Client: The target is a bacteriocin immunity protein from Lactococcus: MKKQNQKQFETELLEKINYLLSIDITPKESDALLLAKKQLETSTYLPRVISDLKMTLTPLAIKQTLTKEVSDFYRFINKSNSGNKNLGGGLISSWGPMF

My starting design is an antibody Fv: VH: QVQLQQPGAELVKPGASVKLSCKASGYTDTYYIINWVKQRPGQGLEWIGNVLMYYGIPNYNEKFKNKATLTVDTSSSTAYMQLSSLTSDDSAFYYCVRFRYDGPSYWGQGTLVTVSA VL: EIVMTQAAPSVPVTPGESVSISCRSSKSVNYLEDITLLNWFLQRPGQSPQLLIYRVSLRHSGVPDRFSGSGSETAFTLRTSRVEAEDVGVYYCMQGLGFAPTFGSGTKLELK

Co-folded model of the target and the binder:
């Protein structure tokens, strides 16, 4: 089914993270990527890895303070998140009385 | 302009250890990572590992994890590599290199380590 | 481990000649769809390495425009037109994807 594709995606994700940790990036970017690296290496549930990355990187993207290579990576994981909803869902906001 | 300063040569005896330095200068207020690369005369290049200077976190090529120890002194912007239990196979040039988005753009001059009885 | 192969150990040249140097990777070295982490650098005799080309085809600052790079997927070529005496040395390809960068074995450019 999609188990092989998820394993392939996790491998590619880890490769991209390792590249980013090999070049000049900011401390906040490093913190997010080091956590994601550890989570992937310990087989953390993939949607949680993606959610934690976005939780840290989205505020930096809004402030336009992402390093270019991390900004490109952020767009990659957002594009993949459209597909990742099929892998067990992403963050789902509760919209109670606010809407 | 970014510069990586390394001593030119080290002569050491088999079984001993040596600690190589790489002093970074000319950097602005950005993070950087120092990589270490081995080149035996007339032979190819091997990546030893790197260190995230801000945190002092090393990463090692599996081949070198029992040979090399990577450390930093952040107050002096200096990375160190200690090579232990030296043999003739450790005789080589050792470069520190800054990898950036544009690859290995800044190389130190290299330290020639000669292991001789 | 991504293996980088440079099949030619040396290429004899005459000044003014155009030459090409080949490099192959054992797998794709793409970071993103249009970003490939393939670098070329030159080591002149007695000197430390000098970056020439990054991301397959982009010249590093100060590199003469007679150097160009091309390729895709796993096959890459460095070309230099009108070879000069200062171009002699060993040319290496390198991949920067993933945990550990790896290097080709080098191709020595020698004057005839």
């Amino acid at each position: 089914m999609k188990k092989q594709n998820q394993k392939q995606f996790e491998t590619e994700l880890l490769e991209k993270i390792n590249y980013l940790l090999s070049i000049d990036i900011t401390p906040k970017e490093s913190d997010a990527l080091l956590l994601a690296k550890k989570q992937l290496e310990t087989s953390t549930y993939l949607p949680r890895v993606i959610s934690d990355l976005k939780m840290t990187l989205t505020p930096l993207a809004i402030k336009q303070t992402l390093t270019k290579e991390v900004s490109d990576f952020y767009r990659f994981i957002n594009k993949s998140n459209s597909g990742n909803k099929n892998l067990g869902g992403g963050l789902i906001s509760s919209w109670g009385p606010m809407f | 302009q970014v510069q990586l300063q390394q001593p030119g040569a080290e002569l050491v005896k088999p079984g001993a250890s040596v600690k190589l330095s790489c002093k970074a200068s000319g950097y602005t207020d950005t993070y950087y990572i120092i990589n270490w690369v081995k080149q035996r005369p007339g032979q190819g290049l091997e990546w030893i590992g790197n260190v995230l200077m801000y945190y002092g976190i090393p990463n090692y090529n599996e081949k070198f994890k029992n040979k090399a120890t990577l450390t930093v002194d952040t107050s002096s912007s200096t990375a160190y590599m200690q090579l232990s239990s030296l043999t003739s196979d450790d005789s080589a040039f050792y470069y520190c290199v800054r990898f950036r988005y544009d690859g290995p753009s800044y190389w130190g001059q290299g330290t020639l380590v000669t292991v001789s009885a | 481990e991504i293996v980088m192969t440079q099949a030619a150990p040396s290429v004899p040249v005459t000044p003014g000649e155009s030459v090409s140097i080949s490099c192959r990777s054992s797998k794709s070295v793409n970071y993103l769809e249009d970003i490939t982490l393939l670098n070329w650098f030159l080591q002149r005799p007695g000197q430390s390495p000098q970056l020439l080309i990054y991301r397959v085809s982009l010249r590093h600052s100060g590199v003469p425009d007679r150097f160009s790079g091309s390729g895709s997927e796993t096959a890459f070529t460095l070309r230099t037109s009108r070879v000069e005496a200062e171009d002699v040395g060993v040319y290496y390809c390198m991949q920067g994807l993933g945990f550990a960068p790896t290097f080709g074995s080098g191709t020595k450019l020698e004057l005839k």

How does it sit?

Consultant: Every structure and binding outcome here is computed, not measured. Numbering is sequential along each chain, and residues without a VH or VL label are the target's. VL lies against helical residues from Glu15 to Leu20 and Glu69 to Phe76. VH covers Ser22 to Asp31, including a short loop where Asp24 forms a salt bridge with VH Arg98.

Client: VH Tyr101 packs against Glu69. How do you rate VH Y101I?

Consultant: Very harmful, most likely. No reliable pose emerges. A short, branched isoleucine may fill this space less well than a ring.

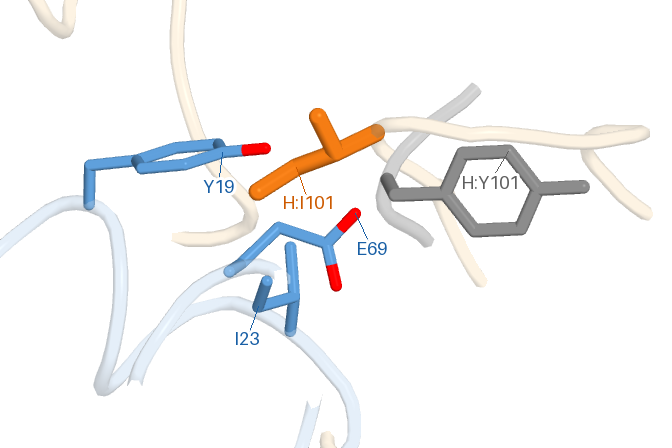
VH Y101I is overlaid on the baseline pose near Tyr19, Ile23 and Glu69, with the old side chain gray, the new orange and target residues blue. In every panel, a dashed line is a polar contact in that particular model; only those that persist from model to model count as bonds in the text.

Client: VH Ile33 rests on Ser22 and Ile23. Is VH I33N predicted to bind less well?

Consultant: No, better binding is predicted, and this becomes the baseline. The asparagine keeps Ser22 and hydrogen-bonds to the Leu21 backbone, suggesting that this helix end suits a polar partner. VH Leu52 also gains contact with Leu34, and VH Arg100 pairs with Asp24.

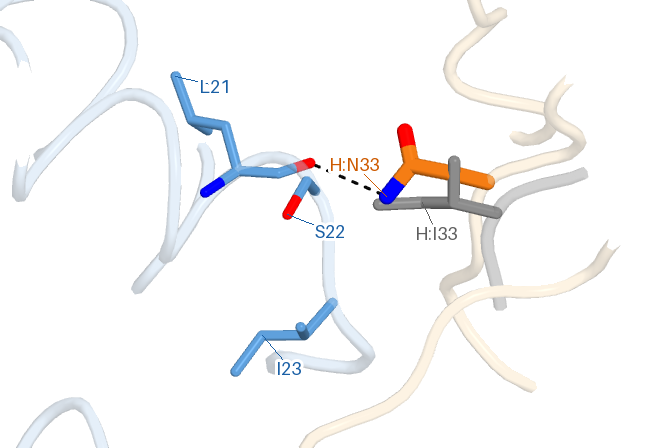
VH I33N is shown beside Leu21, Ser22 and Ile23.

Client: VL Tyr31 packs on Lys16, Tyr19 and Leu20, with hydrogen bonds to Lys16 and the Glu69 backbone. Would VL Y31F with VH R100P, which replaces that Asp24 partner, likely compromise the hold?

Consultant: Yes, severely, by prediction. The candidate has no dependable pose. Proline removes the charge facing Asp24 and restricts the loop, while phenylalanine lacks the hydroxyl, but their effects cannot be separated here.

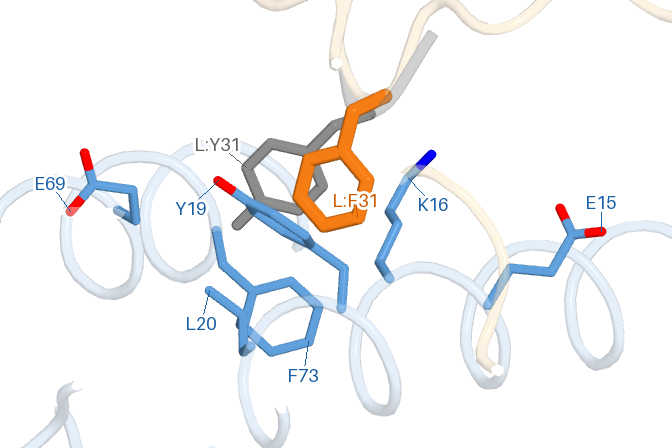
VL Y31F is overlaid on the baseline pose among Glu15, Lys16, Tyr19, Leu20, Glu69 and Phe73.

Client: Which way would VH R100Y with VL I35N/F99T move predicted binding? Besides that arginine's salt bridge, VL Ile35 grazes Asp72 and VL Phe99 packs on Asn18.

Consultant: Sharply downward, in the model. The threonine still meets Asn18, but the tyrosine only brushes Asp24 and the asparagine Tyr19. VH Tyr101 leaves Glu69. The lost salt bridge is one plausible cause.

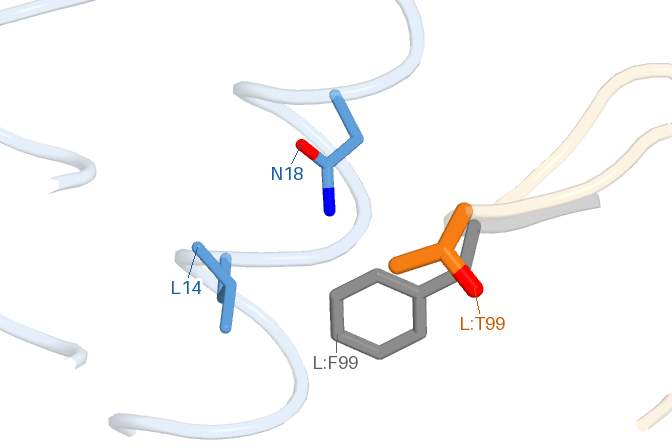
VL F99T is shown with Leu14 and Asn18.

Client: VH Phe99 only skims Ser22, Ile23 and Asp24. What is your rating of VH F99L?

Consultant: Strongly harmful, most likely. Leucine still skims Ser22 and Ile23, but VH Tyr31 loses Ile25, VH Leu52 loses Leu34, and VL Arg55 loses its salt bridge to Glu69. Such scattered losses suggest that the ring supports the binder's own shape.

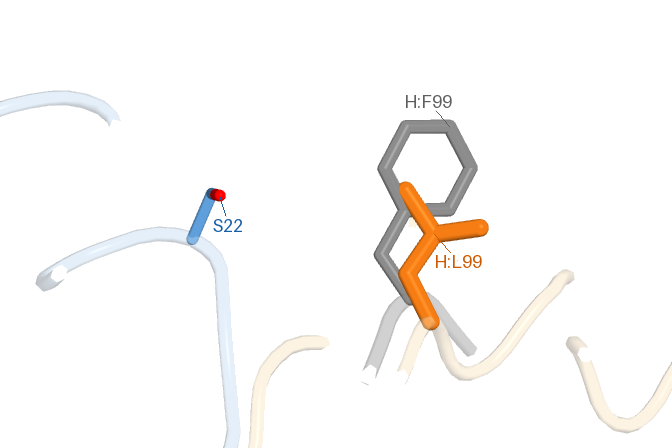
VH F99L is shown near Ser22.

Client: Would you expect VH N33I/F99L to bind less well? It changes that same ring and the asparagine bonded to Leu21.

Consultant: Yes, much weaker binding is predicted. Isoleucine packs along Leu21 to Ile23 without the hydrogen bond, and leucine finds no lasting contact. VH Asn59 gains a bond to Lys37, but VL Arg55 nears the like-charged Lys68 and other contacts vanish. Both changes probably contribute, given the single-change comparisons.

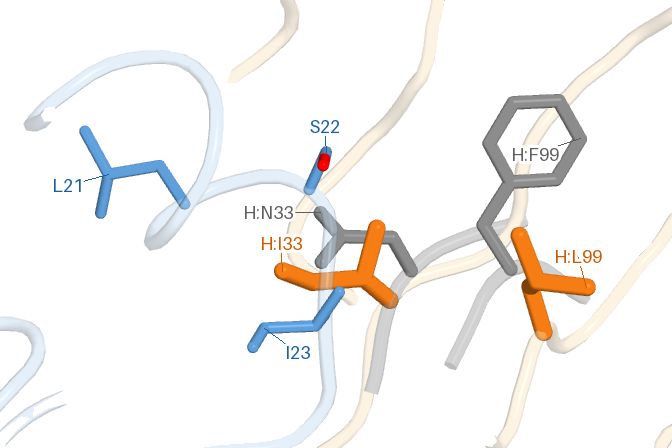
VH N33I/F99L is shown with Leu21, Ser22 and Ile23.

Client: VL Leu37 lies against Tyr19, and VL Arg55 pairs with Glu69. Would VL L37Y/R55Y be expected to loosen the grip?

Consultant: Very likely, and greatly. The prediction settles on no clear pose. Crowding at Tyr19, loss of the charge pair, or both could be responsible.

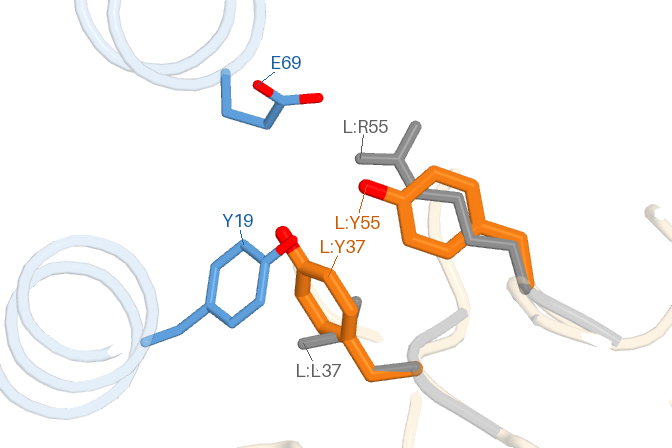
VL L37Y/R55Y is overlaid on the baseline pose beside Tyr19 and Glu69.

Client: VL Leu32 touches Lys16, Asp72 and Phe76. Where would VL L32W/L37T, which also alters the Tyr19 contact, take predicted binding?

Consultant: Far downward, with no trustworthy placement in the model. Tryptophan may be too bulky for its site, or threonine too polar against the Tyr19 ring.

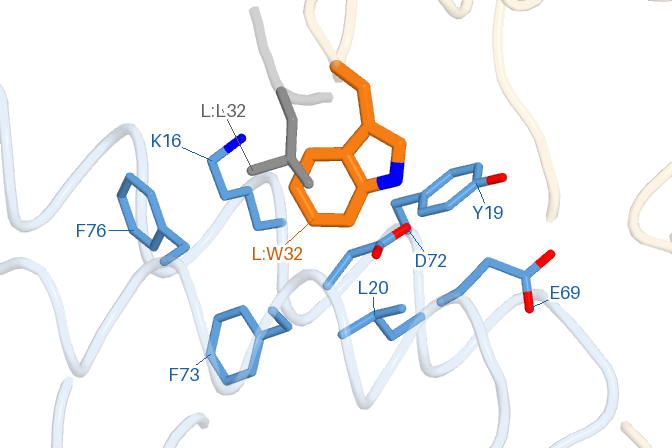
VL L32W is shown among Lys16, Tyr19, Leu20, Glu69, Asp72, Phe73 and Phe76.

Client: Rate VH Y32G with VL Y31L/R55L. VH Tyr32 grazes Asp24, VL Tyr31 sits on Lys16, Tyr19 and Leu20, and VL Arg55 holds Glu69.

Consultant: Badly harmful, most likely. The pose is uncertain, so contacts offer no explanation. Two rings and a charge disappear together, and any could matter.

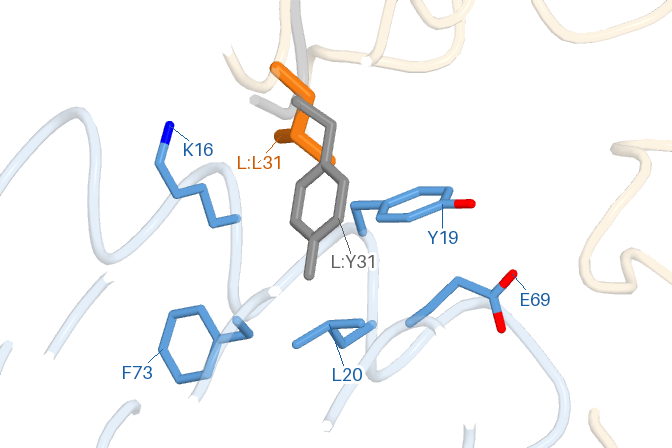
VL Y31L is overlaid on the baseline pose near Lys16, Tyr19, Leu20, Glu69 and Phe73.

Client: Is VL L32E/G98N/F99Y expected to bind less well than the baseline? The leucine meets Lys16, Asp72 and Phe76, the glycine brushes Glu15, Asn18 and Tyr19, and the phenylalanine rests on Asn18.

Consultant: Yes, far weaker binding is predicted, without a convincing pose. Glutamate could suit Lys16, but it would also face acidic Asp72 and nonpolar Phe76. The other changes may share the blame.

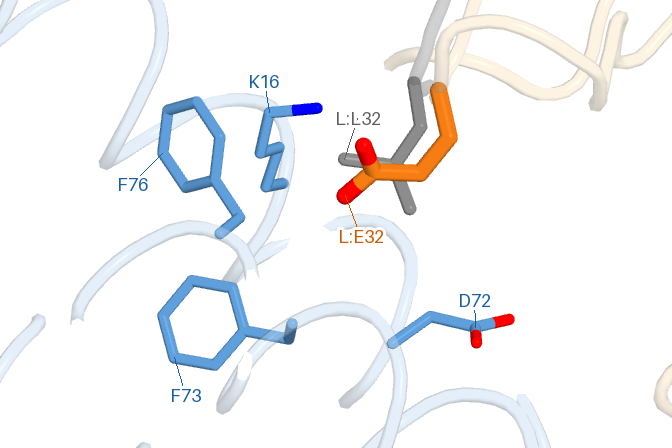
VL L32E is shown with Lys16, Asp72, Phe73 and Phe76.

Client: VH Tyr55 packs on Asp31 and hydrogen-bonds to it, while VL Leu37 touches Tyr19. Would VH Y55K with VL L37I likely compromise the hold?

Consultant: Unlikely; it is predicted to tighten, and both changes enter the baseline. Lysine forms a salt bridge with Asp31, VH Tyr54 adds a hydrogen bond there, and isoleucine keeps Tyr19. Packing on Ser22 by VH Asn33 and on Leu34 by VH Leu52 lapses. Charge pairing plausibly helps, though neither change is isolated.

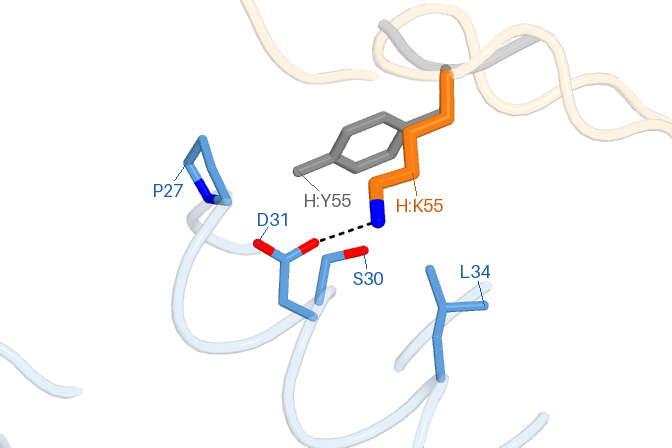
VH Y55K is shown with Pro27, Ser30, Asp31 and Leu34.

Client: VH Arg98 pairs with Asp24, and VH Tyr101 touches Glu69. In what direction would VH R98N/Y101W move predicted binding?

Consultant: Steeply downward, the model says. Asparagine offers Asp24 only a hydrogen bond, and tryptophan packs on Tyr19 and Ile23 instead. VH Asn33 gains a bond to the Ile23 backbone, but VL Arg55 loses its Glu69 pairing. The new contacts apparently cannot replace the salt bridges.

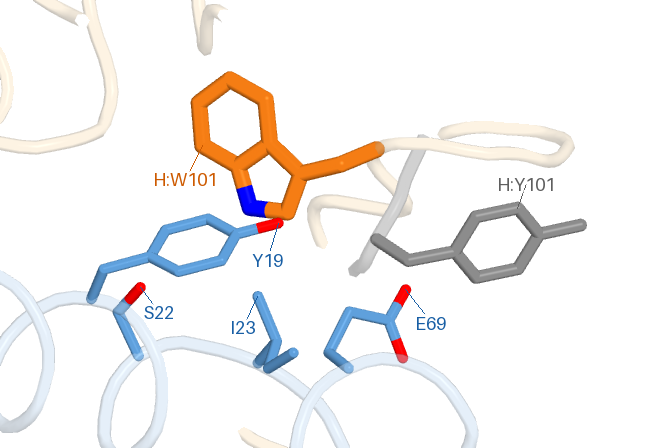
VH Y101W is shown among Tyr19, Ser22, Ile23 and Glu69.

Client: How do you rate VL I37L/G98L? The isoleucine lies on Tyr19, and the glycine lightly touches Glu15, Asn18 and Tyr19.

Consultant: Very harmful, most likely. VL Leu37 keeps Tyr19, while VL Leu98 meets Glu15 and VL Leu97 loses it. Earlier baselines accommodate VL Leu37, so I suspect the glycine's replacement, which may distort its loop.

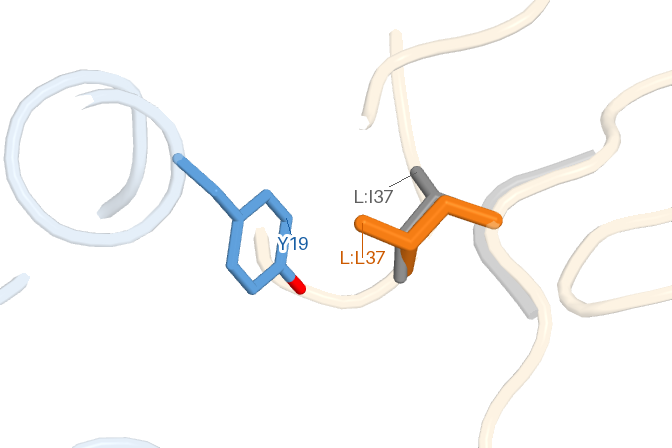
VL I37L is shown against Tyr19.

Client: Would you expect VL Y31F/L32I/I37P to bind less well? The tyrosine contacts Lys16, Tyr19, Leu20 and the Glu69 backbone; the leucine, Lys16, Asp72 and Phe76; the isoleucine, Tyr19.

Consultant: No, better binding is expected, making this the baseline. Phenylalanine keeps the packing and the backbone bond to Lys16, giving up the bond to Glu69. VL Ile32 adds Phe73, and proline stays on Tyr19. VH Leu52 and VH Ile57 gain Leu34, although VH Tyr101 leaves Glu69 and VL Lys27 loses its Glu15 salt bridge.

Better nonpolar fit may explain this, with no single change creditable. The hydroxyl looks dispensable here, which points suspicion at VH R100P in the earlier pairing.

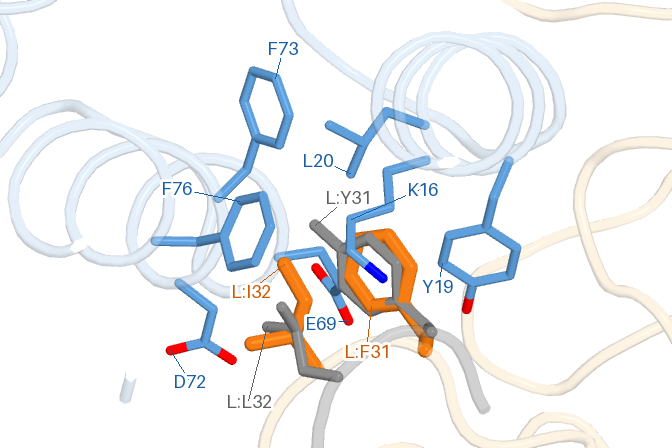
VL Y31F/L32I is shown among Lys16, Tyr19, Leu20, Glu69, Asp72, Phe73 and Phe76.

Client: VH Asn33 now hydrogen-bonds to the Leu21 and Ser22 backbone, and VH Asp102 has no consistent target contact. Would VH N33L/D102E be expected to weaken the hold?

Consultant: Yes, probably by a lot. Leucine packs on Ser22 and Ile23 without those bonds, and glutamate finds no steady partner. VH Arg100 loses Asp24, VH Tyr54 loses its bond to Asp31, and VL Arg55 approaches Lys68. This fits a polar preference at VH position 33, though the glutamate may contribute.

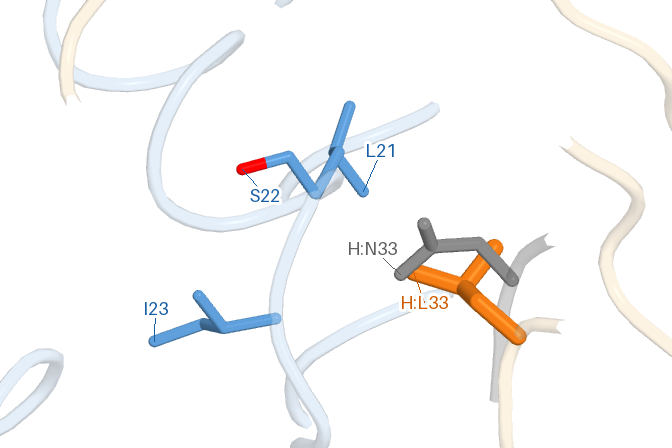
VH N33L is shown beside Leu21, Ser22 and Ile23.

Client: Which design comes out best overall?

Consultant: The one carrying VH I33N/Y55K and VL Y31F/L32I/L37P. It is predicted to bind far better than the start, with a confidently modelled interface.

Its sequence is: VH: QVQLQQPGAELVKPGASVKLSCKASGYTDTYYNINWVKQRPGQGLEWIGNVLMYKGIPNYNEKFKNKATLTVDTSSSTAYMQLSSLTSDDSAFYYCVRFRYDGPSYWGQGTLVTVSA VL: EIVMTQAAPSVPVTPGESVSISCRSSKSVNFIEDITPLNWFLQRPGQSPQLLIYRVSLRHSGVPDRFSGSGSETAFTLRTSRVEAEDVGVYYCMQGLGFAPTFGSGTKLELK

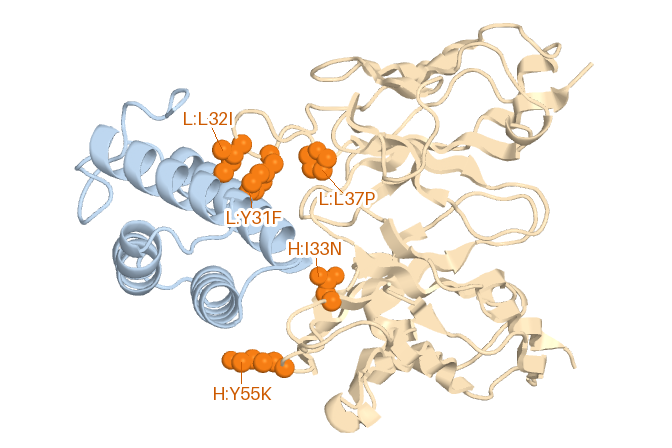
The whole final complex shows the target in pale blue, the binder in pale orange and side chains differing from the start as orange spheres.

Client: So what does this target want?

Consultant: The predictions favor positive partners for its acids: VH Arg98 and VH Arg100 for Asp24, VH Lys55 for Asp31, and VL Arg55 for Glu69. They favor asparagine at VH 33 for the Leu21 and Ser22 backbone, the clearest isolated gain.

Nonpolar contacts complete the interface: a ring at VL 31 against Lys16, Tyr19 and Leu20, a medium aliphatic side chain at VL 32 against Phe73 and Phe76, and a compact one at VL 37 against Tyr19.

The predictions disfavor replacing VH Phe99 with leucine or VH Tyr101 with isoleucine, even though neither ring has prominent final contacts. Less certainly, because these changes come in groups, they argue against removing those arginines, putting bulk or negative charge at VL 32, and replacing VL Gly98.